Mutational analysis of a nanobody designed against a polymer-forming cytoskeletal protein

The target was a polymer-forming cytoskeletal protein from Gemmatimonadota, possibly represented here by a single domain. The site lay across a series of strands and their adjoining loops, where aliphatic side chains sat among acidic, basic and neutral polar ones.

Target sequence: MAIFSNTPREPEANQMRRRTDHTSLSIIAKDLTVTGDLETEGVVKIEGKVKGVIRAKTQALIAPGALVQGDVHTAEAVVGGRVEGNIHATDRVEVQATAEVQGDVFTRRVVVLEGGSVNGSIKMESARDPKAVPKPEPKPVPELGPKG

The binder was a nanobody (VHH) of 125 residues. Positions are numbered sequentially along each chain, without an antibody numbering scheme.

Starting sequence: EVQLVESGGGLVQPGGSLRLSCAASGVTSSSNLMGWFRQAPGKGREFVATHLRLDTDGRTNYADSVKGRFTISRDNAGNSVYLQMNSLRAEDTAVYYCLFVSLAGRDNPDWPNYWGQGTQVTVSS

Folding the sequences together gives this model.
């Protein structure tokens, strides 16, 4: 039914029709603009424009020429296009030479290649020695706490 | 152009194992994503496992349905990816497709993706 009876939406028609009629891949094609949130258990590749939040559990690939207006949540992000929003990548972010990030980046590791830009804060979780971090600050007042 | 050669599919009994291979040739970039997707009859293509290589650093990811049973690995010297499939179940029956995505923007400004032609895995008594 879905394989042979679905009318593919225009966004993916060019590339999906040329490869297979039954292909489904989380690729947002160059001529597609999506307004809304995207969620996948795996990989998403953005070649077009997305206005909304991207949640890809494993990788988010933002290709050169792509535009994401919204936040990205993933394990690893590889950015070659433009992101207007924050990137939350639990493991790694790579900002390639063609990329432009307007927003903050939260990750364990970051690489910004020559030519790439991040206009915002890069906030990295320290993984080198988190257990050596001293205990939280002492309480400022006895058990009652300050009122104030 | 990247060309992909897949092998290793076949018929296996439940609880058995198979190892899929995918060799990529024509690769000019040390940064790329390789992985496996599968398509069961009447269903869409679904994510199975990926290995993202950024230069010399690599990371694997798995679909929840295969975690603990399947292992993706990569040839350190070449651009081959493998999928070791253990404890196979009837629901793993599908055509398995290899994916390659070039990520080096300088030599690949569009980040082209390539698919293999697929290899059949059938898990049946």
């Amino acid at each position: 039914m879905a394989i042979f009876s679905n009318t593919p939406r225009e966004p993916e028609a060019n590339q999906m029709r040329r490869r297979t009629d039954h292909t489904s891949l989380s690729i947002i094609a160059k001529d597609l603009t999506v307004t809304g949130d995207l969620e996948t258990e795996g990989v998403v590749k953005i070649e077009g424009k997305v206005k909304g939040v991207i949640r890809a559990k494993t990788q988010a690939l933002i290709a050169p020429g792509a535009l994401v207006q919204g936040d990205v949540h993933t394990a690893e992000a590889v950015v070659g296009g433009r992101v207007e929003g924050n990137i939350h990548a639990t493991d790694r972010v790579e900002v390639q030479a063609t990329a432009e990030v307007q927003g903050d980046v939260f990750t364990r590791r970051v690489v910004v290649l020559e030519g790439g830009s991040v206009n915002g804060s890069i906030k990295m979780e320290s993984a080198r020695d988190p257990k050596a971090v001293p205990k939280p600050e002492p309480k400022p007042v006895p058990e009652l706490g300050p009122k104030g | 152009e990247v060309q992909l050669v897949e092998s290793g599919g076949g018929l296996v009994q439940p609880g058995g194992s198979l190892r899929l291979s995918c060799a990529a040739s024509g690769v000019t970039s040390s940064s790329n994503l390789m992985g496996w997707f599968r398509q069961a009859p009447g269903k869409g293509r679904e994510f199975v496992a990926t290995h993202l290589r950024l230069d010399t650093d690599g990371r694997t990811n798995y679909a929840d349905s295969v975690k603990g049973r399947f292992t993706i690995s990569r040839d350190n010297a070449g651009n081959s990816v493998y999928l070791q499939m253990n404890s196979l179940r009837a629901e793993d029956t599908a055509v398995y497709y290899c994916l390659f995505v070039s990520l080096a923007g300088r030599d690949n400004p569009d980040w082209p993706n390539y698919w293999g032609q697929g290899t059949q895995v059938t898990v049946s008594s």

All structures were predicted, and every binding outcome was inferred from them without measurement. Each mutant was made from, and compared with, the best design so far, called the parent. Mutations always refer to the binder.

1. The first mutant carried L52Y and D57Y in CDR2. L52 had packed against target Q59, E76 and V78, while D57 had formed salt bridges with target R92 and R109. The mutant was predicted to bind worse. In a shifted pose, Y52 gained a hydrogen bond to target E94, but Y57 merely rested against R92, and binder L54 lost its packing. The larger rings may have displaced the loop while removing a charge suited to the arginines.

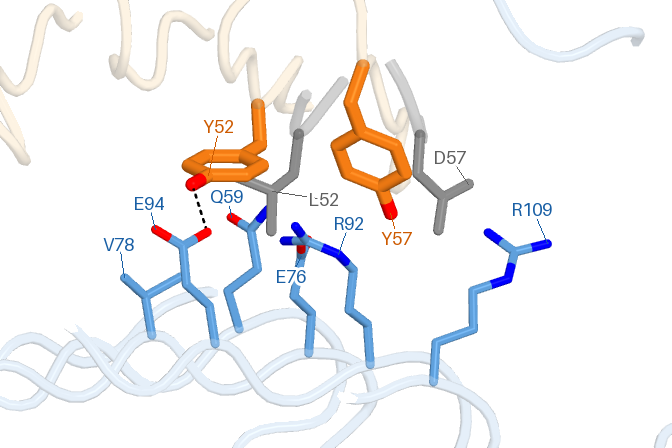
L52Y and D57Y near target E76, V78, R92 and R109, with old side chains in gray, new ones in orange and target residues in blue. These views use one predicted model apiece and draw its polar contacts as dashes; the discussion ignores those that don't recur across predictions.

2. L33M, T50I, L103G and P109D spanned all three CDRs. L33 and T50 had packed against target V43, with T50 also hydrogen-bonded to target Q59. L103 had lain against target L61 and V78, and P109 had grazed target P64. Predicted binding was far worse, and no reliable pose emerged. Losing the threonine hydroxyl or the leucine side chain at 103 could have contributed, but the effects could not be separated.

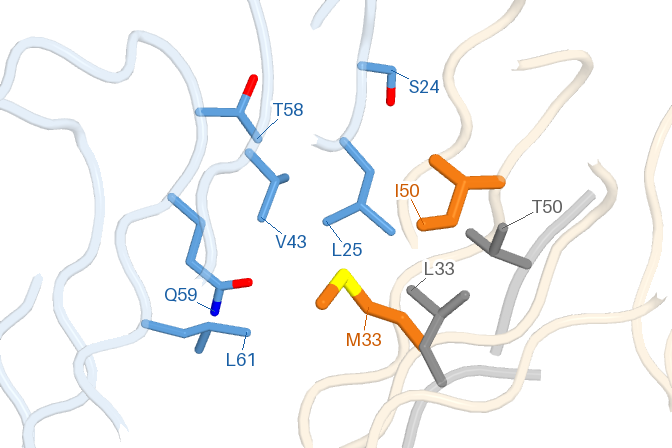
L33M and T50I beside target V43, T58, Q59 and L61.

3. S31N, R53L, N108S and N113D were introduced together. Of the original residues, only N113 in CDR3 had held a steady contact, a hydrogen bond to target K45. This mutant was predicted to bind better and became the parent. The pose shifted, D113 formed a salt bridge with K45 despite the nearby target E47, and N31 hydrogen-bonded to target E94. Binder L52 and D57 gained backbone hydrogen bonds with target R92, while L53 and S108 made no steady contact. The added polar pairing plausibly helped, although no mutation could be credited alone.

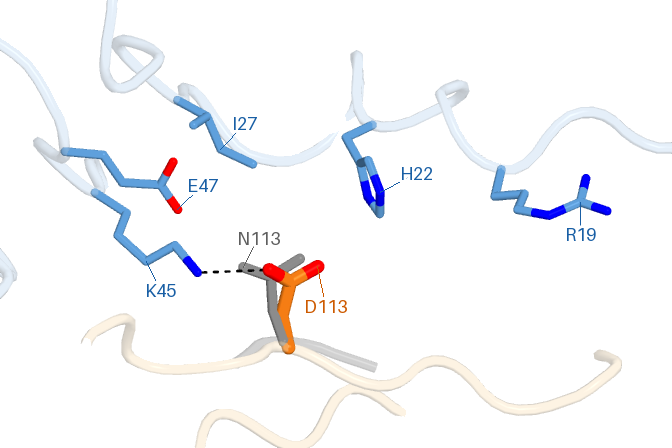
N113D with target I27, K45 and E47.

4. L54G and R59F altered CDR2. L54 had packed against target V78, R92 and E94, and R59 against target E76, R92 and R109, close to the like charges of those arginines. The pair was predicted to bind far worse. The pose moved, G54 made no steady contact, and F59 packed only on R92. Any relief of repulsion was probably outweighed by lost packing or by the flexibility that glycine adds to a loop.

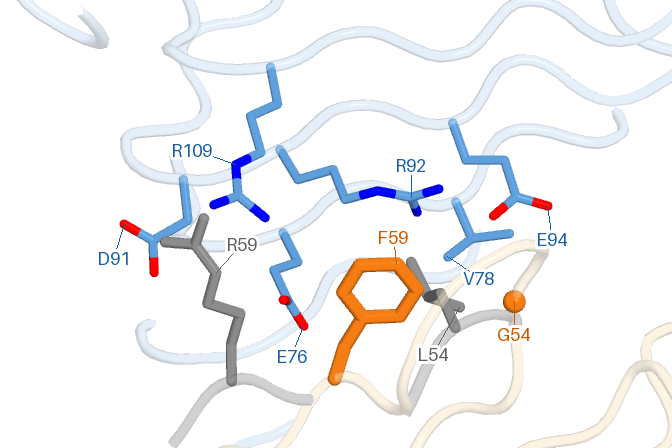
L54G and R59F among target E76, V78, R92, E94 and R109.

5. S30N in CDR1 and A104P in CDR3 replaced residues with no steady target contact. The mutant was predicted to bind better, and both mutations were carried forward. The pose shifted, but N30 still had no steady partner and P104 only brushed target Q96. The contacts did not explain the gain, though proline may have stiffened CDR3 in a useful conformation.

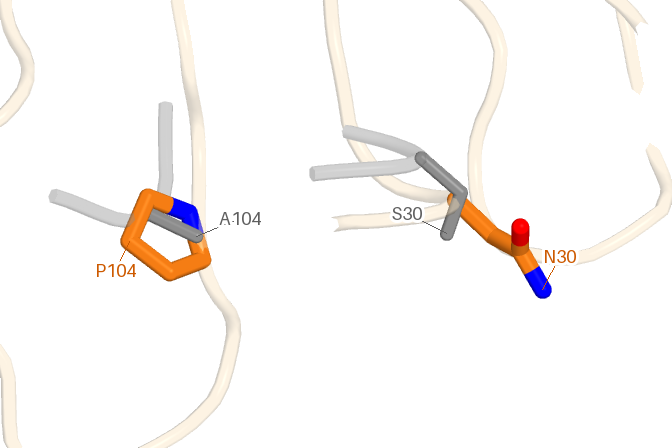
S30N and A104P, with no target residue close enough to be drawn.

6. L33N and T50Q changed the residues that met target Q59, L33 by packing and T50 through a hydrogen bond. Binding was predicted to be far worse, with no dependable placement of the nanobody. Although both amides can form hydrogen bonds, asparagine offers less nonpolar surface than leucine and glutamine reaches farther than threonine, so the fit may have been spoiled.

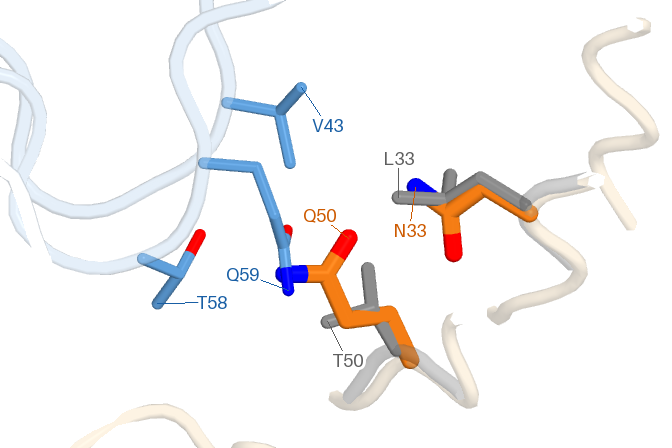
L33N and T50Q near target V43, T58 and Q59, with the mutant laid onto the parent's pose.

7. D57S was paired with S108N. D57 had made salt bridges to target R92 and R109 and a backbone hydrogen bond with R92, whereas S108 had lightly touched target P64. This combination was predicted to bind far worse. S57 barely reached R92, N108 had no steady contact, and binder L52 lost its backbone bond with R92. Removal of the carboxylate seemed the likelier cause, given how little position 108 had touched.

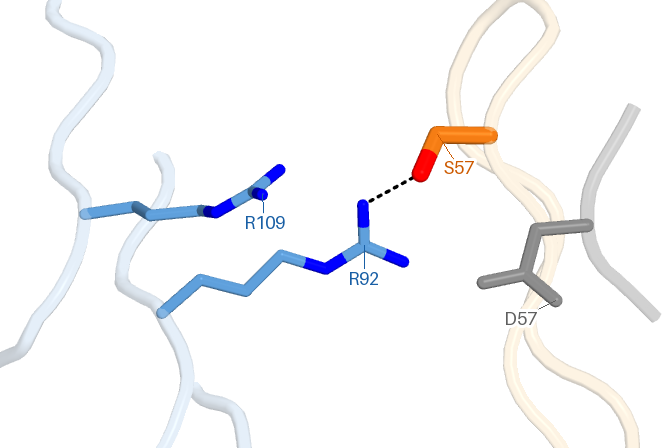
D57S with target R92 and R109.

8. L33I and P112V replaced the CDR1 leucine packed against target Q59 and a CDR3 proline at the edge of target K45. The prediction was for far worse binding, and the pose was left uncertain. Both replacements were nonpolar, which suggested that shape mattered: isoleucine branches closer to the backbone than leucine, and valine lacks proline's constraining ring.

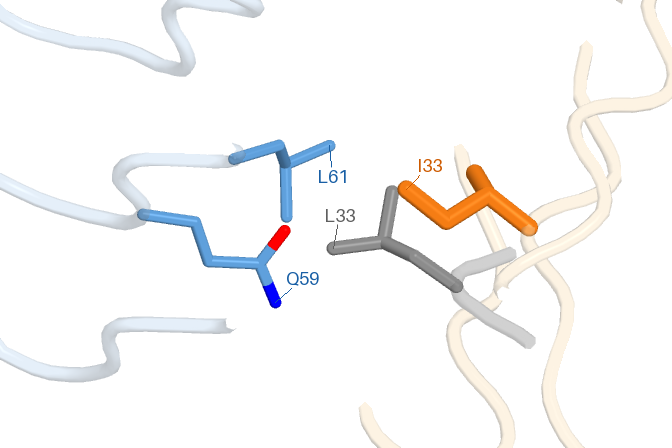
L33I beside target Q59 and L61.

9. L33A and D57S shortened the side chains that had packed on target Q59 and paired with target R92 and R109, respectively. The mutant was predicted to bind far worse. It adopted a different pose, in which A33 skimmed target L25 and S57 had no steady partner. Too little packing and charge pairing may have remained to hold the original orientation.

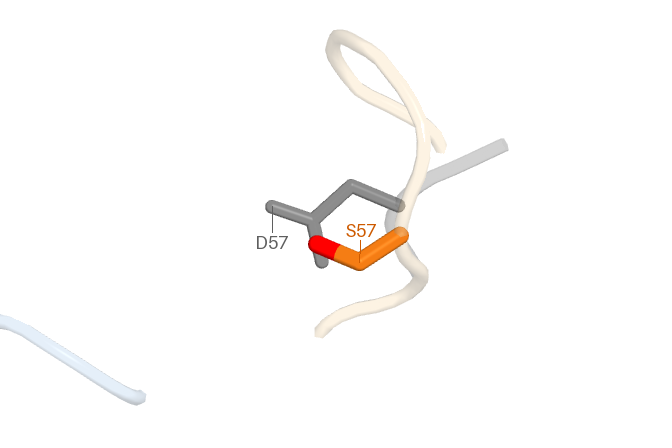
D57S, with the parent laid onto the new pose and no target residue close enough to be drawn.

10. The next mutant combined L33F, D57Y, R59H and P109T. L33 had contacted target Q59, D57 and R59 had faced target R92 and R109, and P109 had grazed target K30 and P64. Far worse binding was predicted. F33 spread over target V43, Q59 and L61, Y57 and H59 hydrogen-bonded to target E76, and T109 still brushed P64. These additions apparently did not repay the loss of D57's salt bridges, L52's backbone bond, and packing by binder L54 and L103.

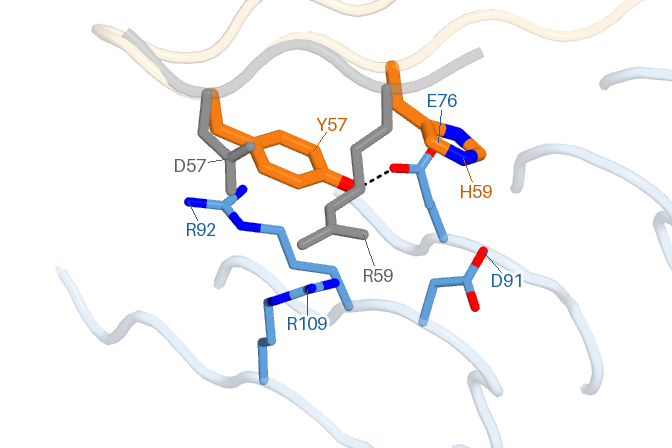
D57Y and R59H near target E76, R92 and R109.

11. T50L and D57E replaced the hydrogen-bond partner of target Q59 and the aspartate paired with target R92 and R109. The mutant was predicted to bind far worse. E57 kept the salt bridges in a shifted pose but lost the backbone bond with R92. L50 scarcely touched target V43, and binder L33 left Q59. Preserving the charge was therefore insufficient here, perhaps because glutamate was too long or because the hydroxyl at 50 was needed.

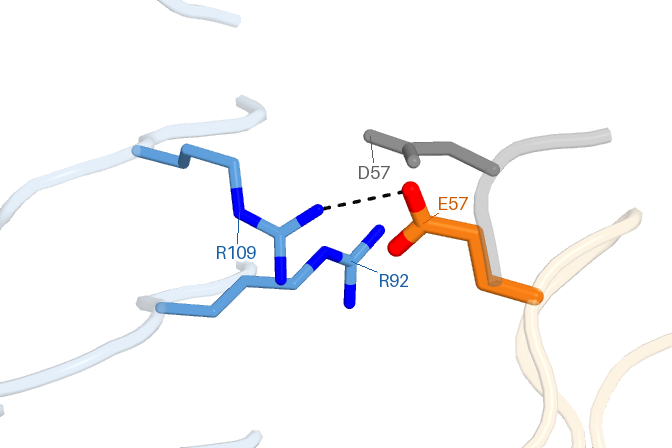
D57E with target R92 and R109.

12. D57K and R59W changed the CDR2 residues facing target R92 and R109, the former through salt bridges and the latter through packing. Predicted binding was far worse than the parent's. W59 hydrogen-bonded to target E76 and packed on E76 and R92, but K57 placed a positive charge near R109, and binder L52 lost its backbone bond. Turning attraction into repulsion was a likely cause.

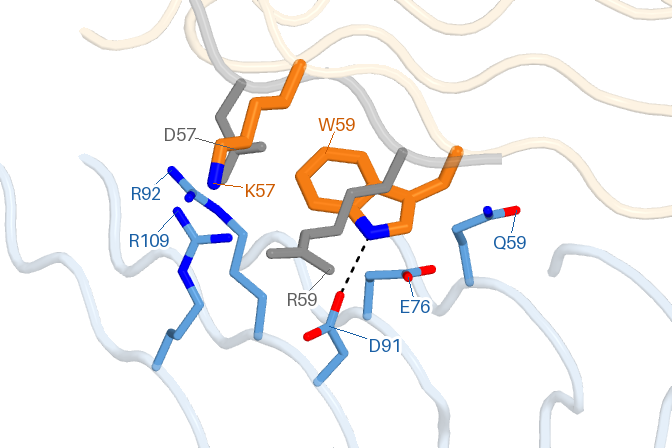
D57K and R59W among target E76, R92 and R109.

13. L52D was combined with P109L. L52 had packed on target E76 and R92 and made a backbone hydrogen bond with R92, while P109 had only skirted target K30 and P64. The mutant was predicted to bind far worse and could not be placed with confidence. Aspartate would have removed nonpolar surface and brought a like charge toward E76, although the proline's loss may also have mattered.

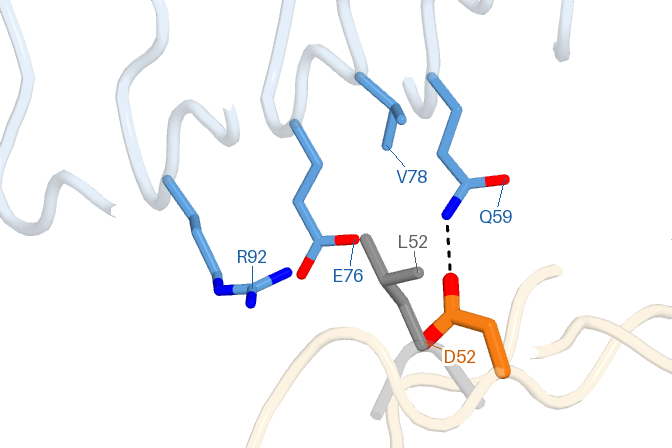
L52D near target Q59, E76, V78 and R92.

14. D57S and P109F replaced the partner of target R92 and R109 and the proline lying lightly against target K30 and P64. This mutant was predicted to bind worse. S57 retained the backbone bond with R92 without the salt bridges, F109 packed on target T98, and binder L103 lost target L61. The decline was smaller than in earlier D57S mutants, possibly because the retained bond or the new packing partly compensated.

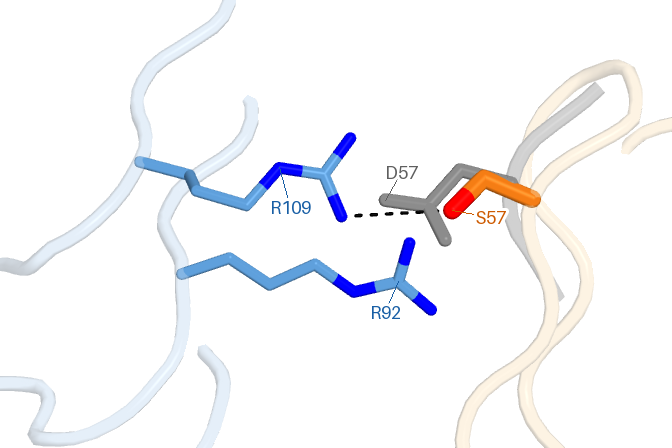
D57S beside target R92 and R109.

15. S108A and D113W both lay in CDR3. S108 had brushed target P64, and D113 had packed on target L25 and formed a salt bridge with target K45, near E47. The pair was predicted to bind far worse. A108 kept the same light contact, while W113 packed against target L25, I27 and K45. Broader packing thus appeared a poor substitute for charge pairing with the lysine.

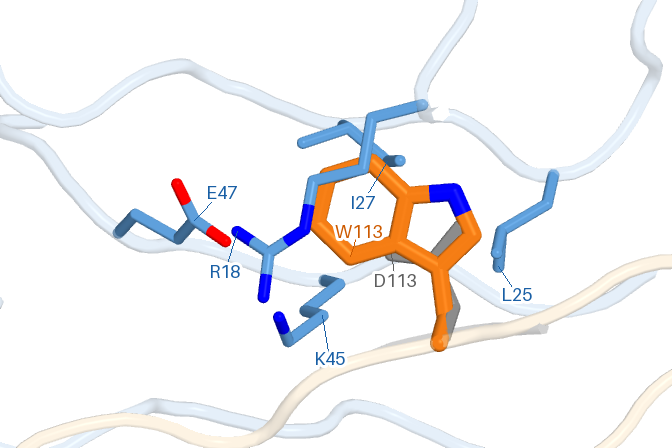
D113W with target L25, I27, K45 and E47, with the parent laid onto the new pose.

16. L52K and L103H replaced leucines that had packed on target E76 and R92 and on target L61, respectively. L103 had also made a backbone hydrogen bond with target Q96. Binding was predicted to be far worse, and no trustworthy pose was found. Lysine would have approached the like charge of R92, and histidine is a more polar partner for L61, so either could have been responsible.

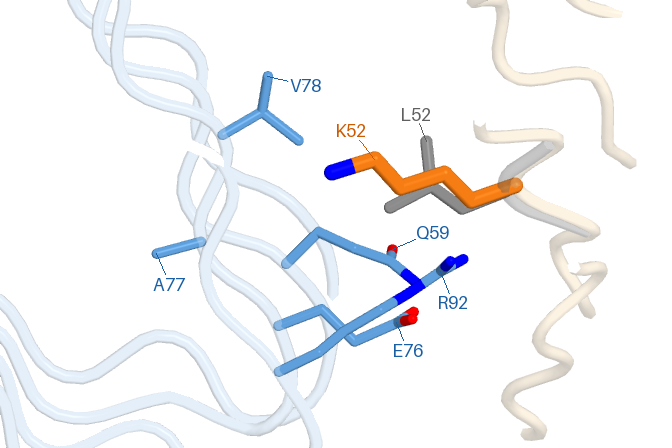
L52K near target E76, V78 and R92, with the mutant laid onto the parent's pose.

17. N31T and L33G altered CDR1, where N31 had hydrogen-bonded to target E94 and L33 had packed on target Q59. The mutant was predicted to bind far worse, with its position on the target unresolved. Threonine may have been too short to reach E94, and glycine left no side chain to pack against Q59.

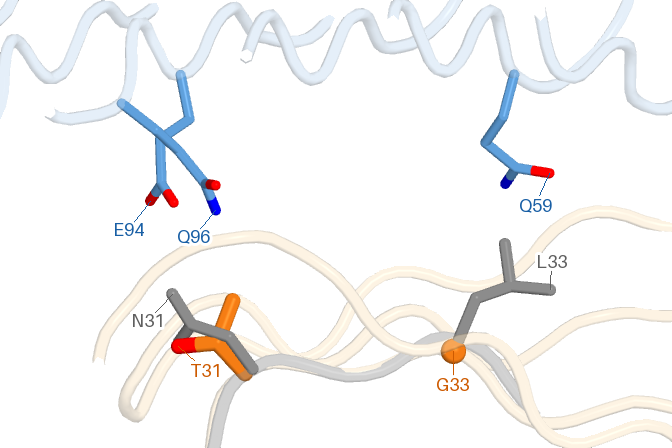
N31T and L33G near target Q59, E94 and Q96, with the mutant laid onto the parent's pose.

18. V101I and R106G changed CDR3 residues that had only just reached the target, V101 at K45 and L61 and R106 at A97. The mutant was predicted to bind better and replaced the parent. I101 packed against target L61, while G106 lightly touched target A97 and T98. Isoleucine's extra carbon probably filled space beside L61, although removing the arginine may also have helped.

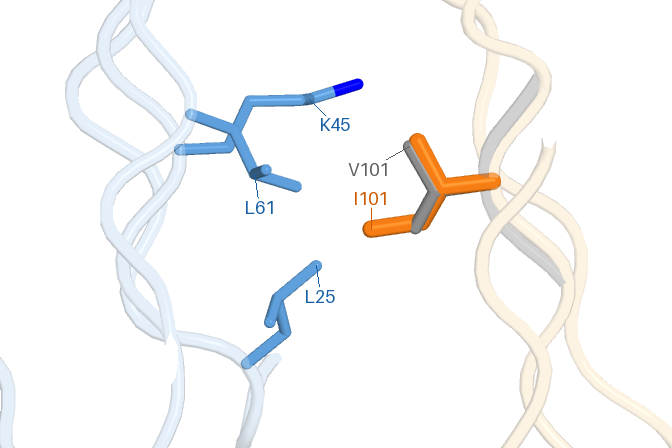
V101I with target L25, K45 and L61, with the parent laid onto the new pose.

Mutant 18 was the best design overall, carrying S30N, S31N, R53L, V101I, A104P, R106G, N108S and N113D. It was predicted to bind far better than the starting nanobody, and its interface was modelled with confidence.

Final sequence: EVQLVESGGGLVQPGGSLRLSCAASGVTSNNNLMGWFRQAPGKGREFVATHLLLDTDGRTNYADSVKGRFTISRDNAGNSVYLQMNSLRAEDTAVYYCLFISLPGGDSPDWPDYWGQGTQVTVSS

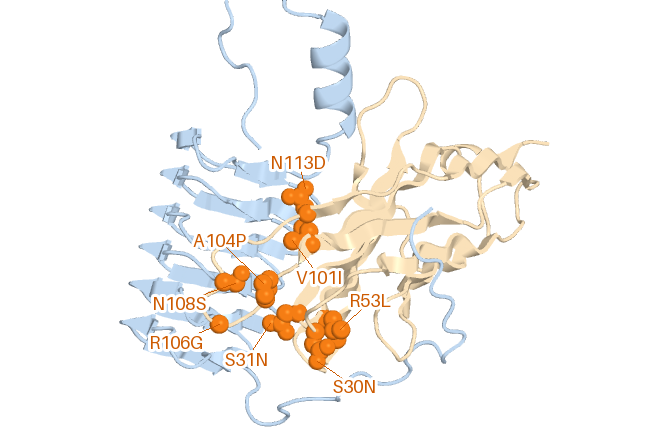
The final complex, with the target in pale blue, the binder in pale orange and side chains that differ from the start as orange spheres.

Taken together, the predictions favored aspartates facing the target's basic residues, with binder D57 against R92 and R109 and binder D113 against K45. They favored nonpolar side chains in between, with binder I101 and L103 on target L61, L54 on V78, R92 and E94, and L52 on E76, its backbone bonded with R92. Target Q59 was best served by leucine at 33 and a small hydrogen-bonding threonine at 50, and target E94 by asparagine at 31. Binder W111 covered target L61 to P64 and V78 to G80, and framework R45, F47, N61, D64 and W115 extended the interface, but none of these was varied.

The predictions argued against neutralizing or reversing the charge at 57, putting a bulky aromatic at 113, placing charges at 52, or removing the leucine side chains at 54 and 103. Every mutant altered at 33, 50, 52 or 57 was predicted to bind worse, even when the substitution was conservative. Because mutations always came in groups, these preferences remained inferences. The predicted gains came from keeping those central residues and adjusting positions that had touched the target lightly or not at all, or whose polar contact could become a salt bridge.